# Reading a Nanobody Interface, Swap by Swap

The target is a DUF1320 domain-containing protein from Candidatus Bathyarchaeota, and the binder is a nanobody.

Target sequence: MGYASLEMVKERLGLDPSDTSRDEVLQAKIASADAFIDNLLKPYVEVPLANPPQMVRDASADLAAALFEEDRLAGGGGSQDKIHVWRRRALEALEAYIRETFGGYYTSTESLKGGGVG
Starting nanobody sequence: QVQLQESGGGLVQAGGSLRLSCAASGNTSSIIKMGWYRQAPGKEREFVAGIFRDITKYADSVKGRFTISRDNAKNTVYLQMNSLKPEDTAVYYCAAPVIEGASIYWGQGTQVTVSS

In silico complex, binder last:
Amino acid sequence: MGYASLEMVKERLGLDPSDTSRDEVLQAKIASADAFIDNLLKPYVEVPLANPPQMVRDASADLAAALFEEDRLAGGGGSQDKIHVWRRRALEALEAYIRETFGGYYTSTESLKGGGVG
Amino acid sequence: QVQLQESGGGLVQAGGSLRLSCAASGNTSSIIKMGWYRQAPGKEREFVAGIFRDITKYADSVKGRFTISRDNAKNTVYLQMNSLKPEDTAVYYCAAPVIEGASIYWGQGTQVTVSS
């Protein structure tokens, strides 16, 4: 019962959805991703989310895929580029979710623009 | 594996200031978010402040008095604590949740004591 489904993670990894040989490992990766997401969200909202929005579900799938791809990389396969893309995309989605839902402060140069001095 | 080391705690009079530091070492590339928690005697450990990418978050009890900041070059997070109150007396812990293994790395804690 994770934020992502096995199908979502398999699609990212190019795995056949009917091939269940890696399901146990993939579910462990989803659990790891979800624990991280829950820790990130605890200051804002009760976790686990009962009805996770799609952007959180997608972030979970991206992080789980990245964790699995790290195992492939250690075994001589895998792609460092895919790991970086999935991780960055997930973290950006989670940042956007927090800001849009809870009004989190964003410390870009935009936040200083109104002051004009500095 | 990541190690976190807090410093900067001590005894201070009410209304005073302290700056806590948390230095991370080891496999620091796995650290995405860092934060501060505190635990007073007989109470549960509670969230104080966190920093994730460009977002900072504070517990209501410390907003406006505490500021969290980060020096990425030194893998160090700071907690500037101003206008301290006796209620702020606690052991302050640095924490870094990581994606891999669903783990939270904790420092050993630093004592902050605010006298009247």

Every structure and every binding outcome described here was computed by models, not measured in the laboratory.

## 1. K33Y and G101Y

The first mutant changed two binder residues, numbered straight along the chain. Lys33, in CDR1, made a hydrogen bond to the backbone of the target's Asn39 and lay against its Leu40. Gly101, in CDR3, only brushed the target's Ser32. With both swaps in place, the mutant was predicted to underperform the parent, which stayed as it was. Tyr33 kept Leu40 but lost the hydrogen bond, and Tyr101 found no lasting contact. The lost polar contact probably contributed, though the pair cannot be separated.

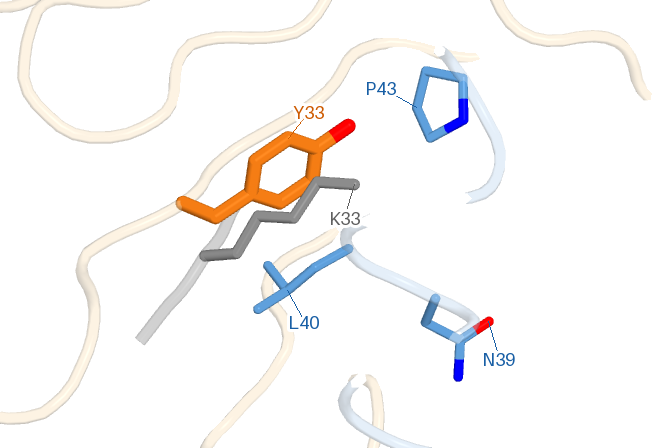
K33Y beside the target's Asn39, Leu40 and Pro43, with the old side chain in gray, the new one in orange and the target's residues in blue. These views use one predicted model apiece and draw its polar contacts as dashes; the text goes by what most predictions agree on, which may be fewer bonds.

## 2. I32Q and T56R

Ile32, in CDR1, sat against the target's Phe36 and Leu91. Thr56, in CDR2, had no lasting contact with the target. This mutant was predicted to grip the target more tightly than the parent, so both swaps were carried forward. Gln32 touched the same two target residues, while Arg56 just reached Tyr105 and Thr107. These contacts do not explain the gain: a polar side chain had replaced a greasy one against greasy neighbors, and the new arginine contacts were faint.

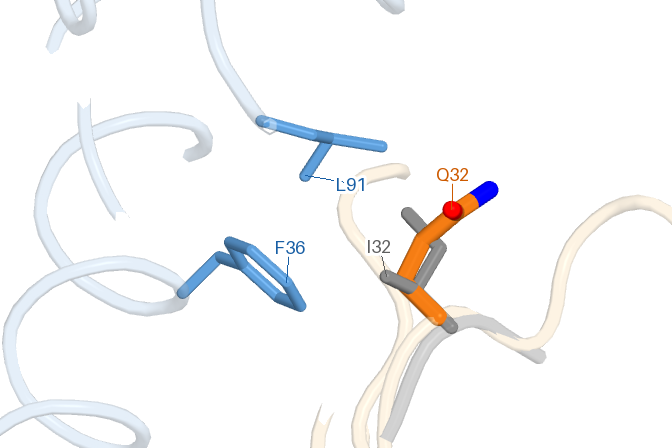
I32Q beside the target's Phe36 and Leu91.

## 3. I55M and R56T

Ile55, in CDR2, rested on the target's Glu95, Ile98 and Arg99. Its neighbor Arg56 lightly touched Tyr105 and Thr107, and the second swap returned it to threonine. The mutant's interface was predicted to be worse than the parent's, and neither swap was kept. Met55 held all three of the old contacts, and Thr56 settled against Thr107. Elsewhere, the binder's Phe52 lost the target's Leu94 and Arg53 lost Leu91. Losing those greasy contacts may have mattered, but the cost cannot be assigned to either swap.

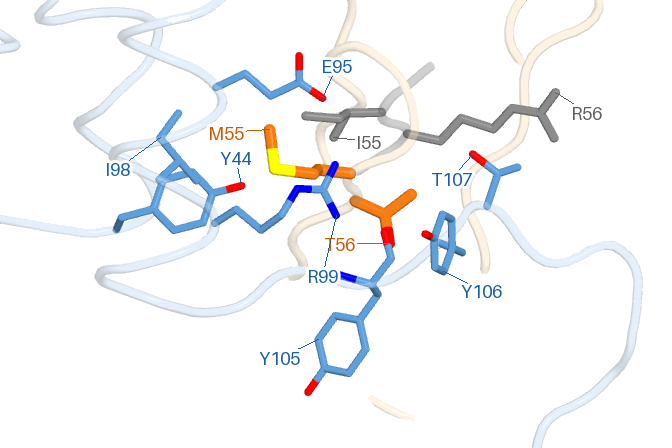
I55M and R56T beside the target's Tyr44, Glu95, Ile98, Arg99, Tyr105, Tyr106 and Thr107.

## 4. Q32V and A102L

Gln32 lay against the target's Phe36 and Leu91. Ala102, in CDR3, made only faint contact with Ser32 and Ala35. In this binder, the pair was predicted to boost binding, and both swaps joined the parent. Val32 kept its two neighbors and added Leu40. Leu102 now nestled among the target's Ala33, Phe36, Leu63 and Leu67, as the modelled pose shifted. A larger, greasy side chain at 102 suits such greasy surroundings, which is a likely reason for the gain, although Val32 may have helped too.

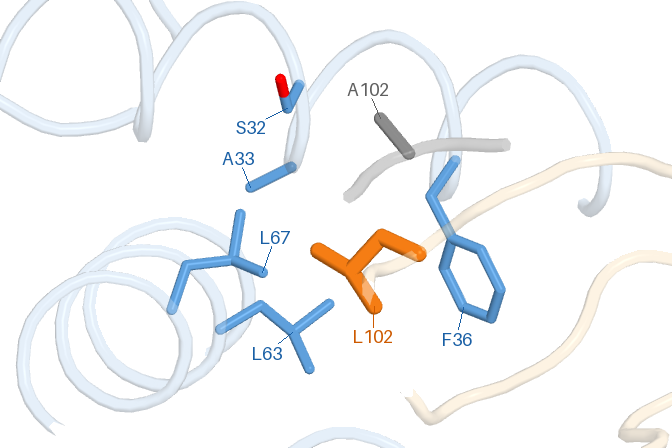
A102L beside the target's Ser32, Ala33, Phe36, Leu63 and Leu67, with the old binder laid onto the new pose.

## 5. K57R and L102K

Lys57, in CDR2, lay along the target's Pro43 and Tyr44. Leu102 was surrounded by Ala33, Phe36, Leu63 and Leu67. With both swaps in place, the mutant was predicted to fall far short of the parent, which was left unchanged. Arg57 kept its contacts and added a hydrogen bond to the backbone of Pro43. Lys102 kept company only with Ala35. Placing a charge where the target offers mostly greasy side chains probably hurt, though K57R was not tested alone.

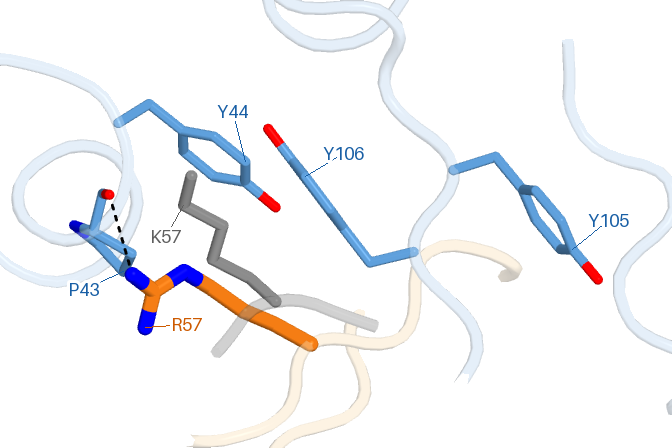
K57R beside the target's Pro43, Tyr44, Tyr105 and Tyr106.

## 6. F52H and R56T

Phe52, in CDR2, pressed against the target's Leu40, Glu95 and Ile98, while Arg56 only grazed Tyr105. The mutant was predicted to grip the target less tightly, and the parent carried on without either swap. His52 gained a hydrogen bond to Glu95 but lost Leu40 and Ile98. Thr56 made faint contact with Thr107 and Ser108. One polar contact may not repay the loss of two greasy ones. The pose also moved, and Lys33 lost its hydrogen bond to the backbone of Asn39.

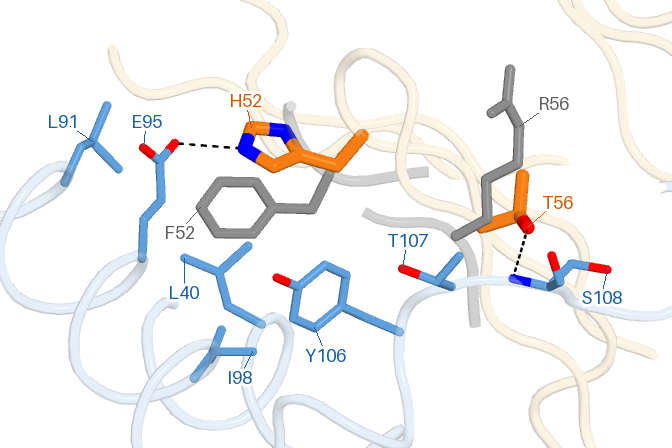
F52H and R56T beside the target's Leu40, Leu91, Glu95, Ile98, Tyr106, Thr107 and Ser108.

## 7. F52T and E100R

This mutant also changed Phe52, with the same three target neighbors: Leu40, Glu95 and Ile98. The second swap was at Glu100, in CDR3, which lightly touched the target's Arg87. The interface was predicted to be far worse than the parent's, so neither swap was retained. Thr52 had no lasting contact at all, and Arg100 lay against Arg87, bringing two positive charges together. Either the missing aromatic bulk or the repulsion could have contributed, and the pair does not say which weighed more.

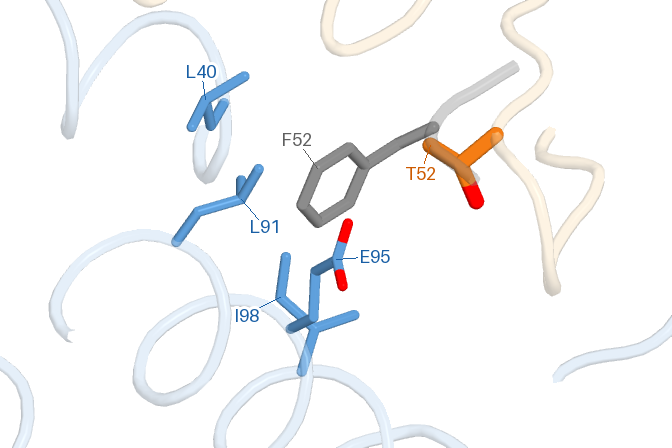
F52T beside the target's Leu40, Leu91, Glu95 and Ile98.

## 8. R56T and K57W

Arg56 grazed the target's Tyr105, and Lys57 lay against Pro43 and Tyr44. In this binder, the two swaps together were predicted to reduce binding, and the parent kept both original residues. Thr56 lost its faint contact. Trp57 stayed on Pro43 and Tyr44 and added a hydrogen bond to the backbone of Pro43, while Ile55 gained Ile98. On contacts alone this looks like an improvement, so they do not explain the predicted loss.

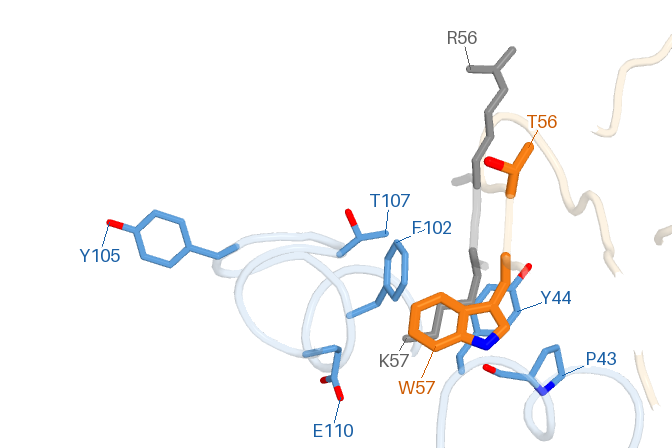
K57W and R56T beside the target's Pro43, Tyr44, Phe102, Tyr105, Thr107 and Glu110.

## 9. R53K and K57F

Arg53, in CDR2, formed a salt bridge with the target's Glu95. Lys57 again sat on Pro43 and Tyr44. With both swaps in place, the mutant was predicted to underperform the parent, which did not change. Lys53 preserved the salt bridge, as its positive charge would allow, and Phe57 kept its neighbors while adding Ile98. Elsewhere, Phe52 lost Leu40 as the pose shifted. That lost greasy contact may be part of the reason, but the evidence is thin.

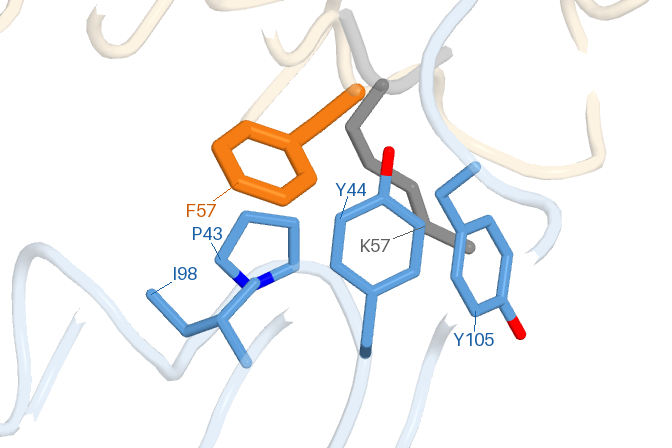
K57F beside the target's Pro43, Tyr44, Ile98 and Tyr105.

## 10. I55M and P97A

Ile55 now touched only the target's Arg99, and Pro97, in CDR3, rested on Phe36. The mutant was predicted to grip the target more tightly, and both swaps were carried forward. Met55 reached Glu95 and Ile98 as well as Arg99, and Ala97 stayed on Phe36. Elsewhere, Lys33 gained a hydrogen bond to Asn39, the backbone of Gly101 gained one to Glu70, and Ile104 met Phe36. Methionine's longer side chain may account for its wider reach, but the gain belongs to the pair. I55M had also appeared in a losing pair, with R56T.

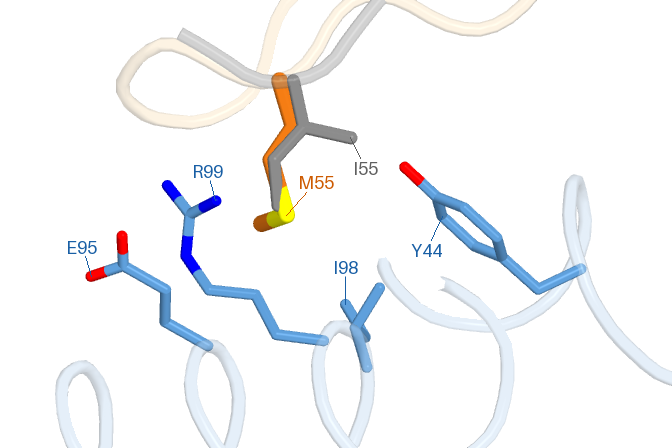
I55M beside the target's Tyr44, Glu95, Ile98 and Arg99.

## 11. V32T and L102G

Val32 touched the target's Phe36 and Leu91, and Leu102 sat among Ala33, Phe36, Leu63 and Leu67. The interface was predicted to be far worse than the parent's, and both swaps were dropped. Thr32 kept both of its neighbors. Gly102 only skimmed Ser32, Ala35 and Phe36, and the hydrogen bond from Gly101's backbone to Glu70 disappeared. Glycine has no side chain to fill the greasy surroundings Leu102 had occupied, which is the likelier source of the loss.

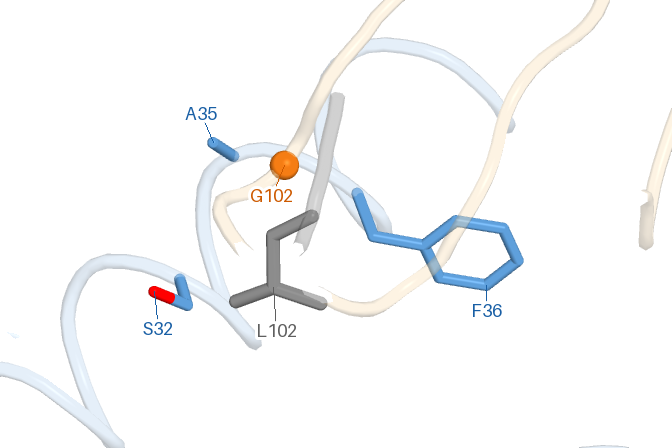
L102G beside the target's Ser32, Ala35 and Phe36, with the old binder laid onto the new pose.

## 12. V32T and R53L

Here V32T returned with a different partner. Val32 touched Phe36 and Leu91, while Arg53 held its salt bridge with the target's Glu95. In this binder, the pair was predicted to leave binding about the same, and the parent was retained. Thr32 kept only Leu91. Leu53 still lay against Glu95 but, being uncharged, could not keep the salt bridge. Ile99 gained Leu63, and Phe52 lost Glu95. The even result suggests that neither swap is very costly, unless one hid the other's effect.

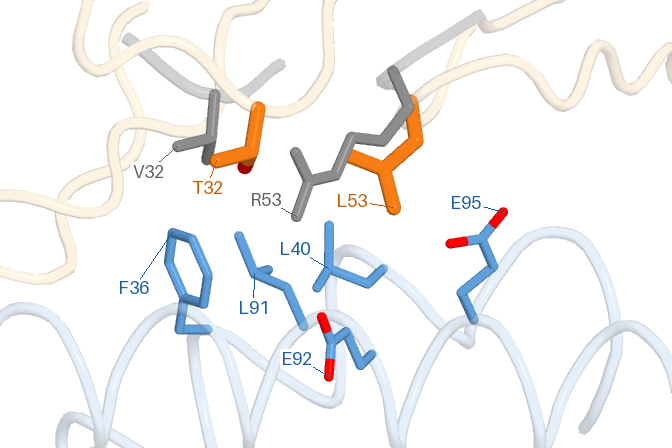
R53L and V32T beside the target's Phe36, Leu40, Leu91, Glu92 and Glu95.

## 13. D54N and S103D

Asp54, in CDR2, had mixed surroundings on the target: a salt bridge with Arg99, but also Glu95 close by with the same negative charge. Ser103, in CDR3, just met Phe36. With both swaps in place, the mutant was predicted to match the parent, which remained in use. Asn54 had no lasting contact, and Asp103 still only skimmed Phe36. Removing the charge at 54 would give up an attraction and a repulsion together, which may be why little changed.

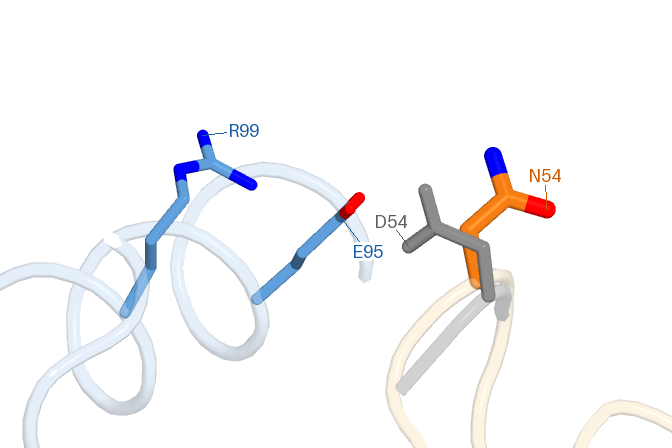
D54N beside the target's Glu95 and Arg99.

## 14. F52A and I99Y

Phe52 now covered the target's Leu40, Leu91, Glu95 and Ile98. Ile99, in CDR3, lay against Phe36, Arg87 and Leu91. The mutant was predicted to grip the target far less tightly, and neither swap was adopted. Ala52 had no lasting contact, and Tyr99 kept Arg87 and Leu91 but lost Phe36. The pose shifted, and Met55 lost Glu95. Alanine is probably too small to replace phenylalanine's greasy contacts, though I99Y may share the blame.

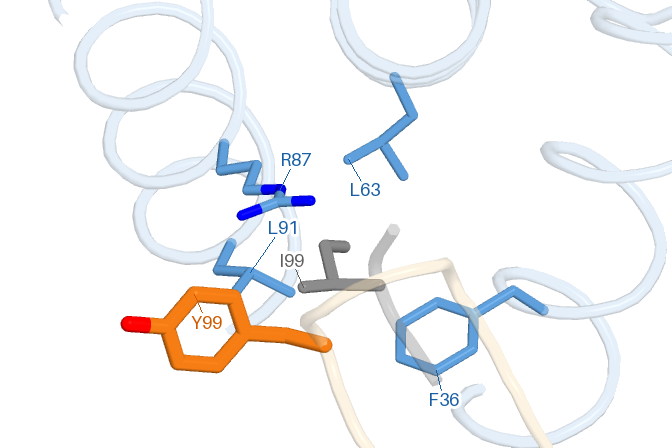
I99Y beside the target's Phe36, Leu63, Arg87 and Leu91.

## 15. I99A and G101I

Ile99 touched the target's Phe36, Arg87 and Leu91, and Gly101's backbone made a hydrogen bond to Glu70. The interface was predicted to be far worse than the parent's, so both original residues stayed. Ala99 only skimmed its three old neighbors. Ile101 lost the hydrogen bond and made faint contact with Leu67. The smaller side chain at 99 and the lost hydrogen bond at 101 are both plausible causes, and this pair cannot rank them.

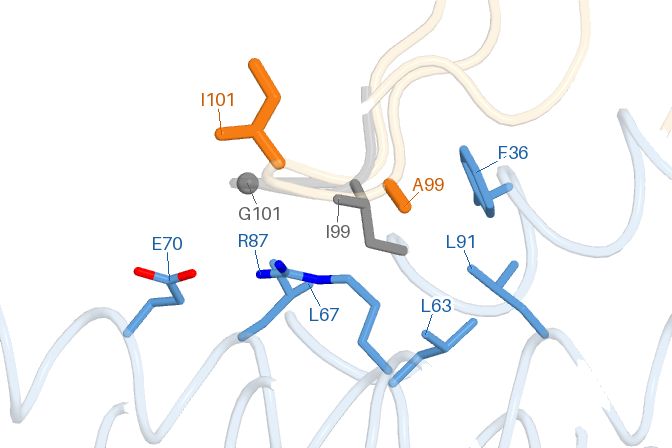
I99A and G101I beside the target's Phe36, Leu63, Leu67, Glu70, Arg87 and Leu91.

## 16. R53G and K57M

Arg53 held its salt bridge with the target's Glu95, and Lys57 rested on Pro43 and Tyr44. In this binder, the pair was predicted to reduce binding, and the parent went forward unaltered. Gly53 only grazed Glu95, while Met57 kept both of its neighbors. The pose shifted, and Lys33 lost its hydrogen bond to Asn39. The loss of charge at 53 may have contributed, but R53L had also removed it without a predicted penalty, so it is not a full explanation.

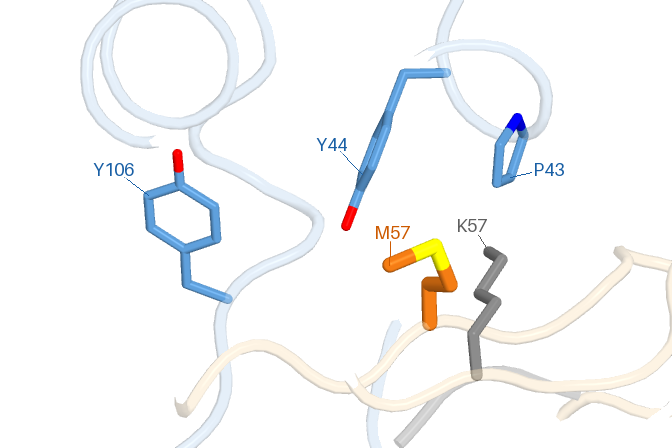
K57M beside the target's Pro43, Tyr44 and Tyr106.

## 17. I99K and I104Y

Ile99 lay against the target's Phe36, Arg87 and Leu91, and Ile104, also in CDR3, against Phe36 and Asn39. With both swaps in place, the mutant was predicted to underperform the parent, and neither was kept. Lys99 held on only to Arg87, which shares its positive charge. Tyr104 kept its neighbors and added hydrogen bonds to the backbone of Ala35 and Phe36. The likelier weak point is Lys99, a charged residue that lost its greasy contacts.

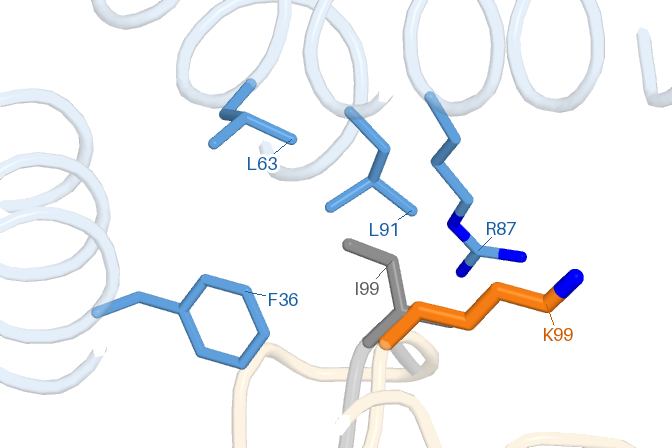
I99K beside the target's Phe36, Leu63, Arg87 and Leu91.

## 18. R53S and E100A

Arg53 formed its salt bridge with the target's Glu95, and Glu100 made faint contact with Glu70 and Arg87. The mutant was predicted to grip the target about as tightly as the parent, which was not replaced. Ser53 exchanged the salt bridge for a hydrogen bond to Glu95, and Ala100 touched the same two residues just as faintly. The retained polar contact may have softened the loss of charge at 53.

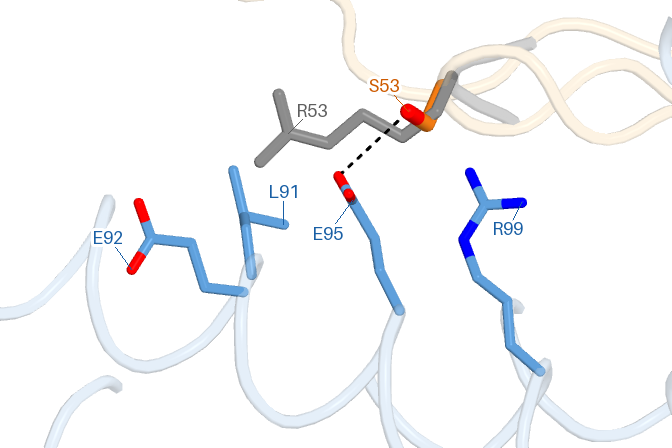
R53S beside the target's Leu91, Glu92, Glu95 and Arg99.

## The best design

The best design overall was the I55M and P97A mutant, which also carried T56R, Q32V and A102L from earlier. It was predicted to bind far better than the starting nanobody, with a confidently modelled interface.

Final nanobody sequence: QVQLQESGGGLVQAGGSLRLSCAASGNTSSIVKMGWYRQAPGKEREFVAGIFRDMRKYADSVKGRFTISRDNAKNTVYLQMNSLKPEDTAVYYCAAAVIEGLSIYWGQGTQVTVSS

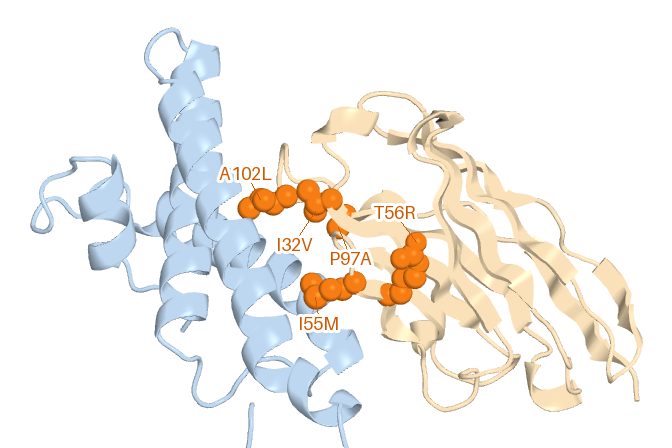
The whole final complex, with the target in pale blue, the binder in pale orange and the side chains that differ from the start as orange spheres.

## What this target wants from a binder

The predictions favor greasy side chains against the target's helices, at three binder positions above all. Position 52 favors phenylalanine: histidine, threonine and alanine all appeared in losing pairs. Position 99 favors isoleucine over alanine, tyrosine or lysine, again judged only in pairs. Position 102 favors leucine, which arrived in a winning pair, while lysine and glycine there came with large predicted losses.

Around this core, Lys33 is worth keeping for its hydrogen bonding to Asn39, and Gly101 for its backbone contact with Glu70; the bulkier residues tried at 101 appeared only in losing pairs. Lys57 also looks best left alone. Arginine, tryptophan, phenylalanine and methionine all lost there in pairs, even though each kept Pro43 and Tyr44, so the reason remains open.

Other positions seem more forgiving. Position 32 accepted several side chains, and leucine or serine at 53 cost little in the pairs tried, despite the lost salt bridge. Asparagine at 54 and alanine at 100 also came through in even pairs. Methionine at 55 and alanine at 97 won together, so their separate value is unknown. Arginine at 56 arrived in a winning pair, and every return to threonine was in a losing one, but its contacts were always faint.

What to avoid, on these predictions, is a charge or a missing side chain at 102, a small or polar residue at 52, and added positive charge facing Arg87.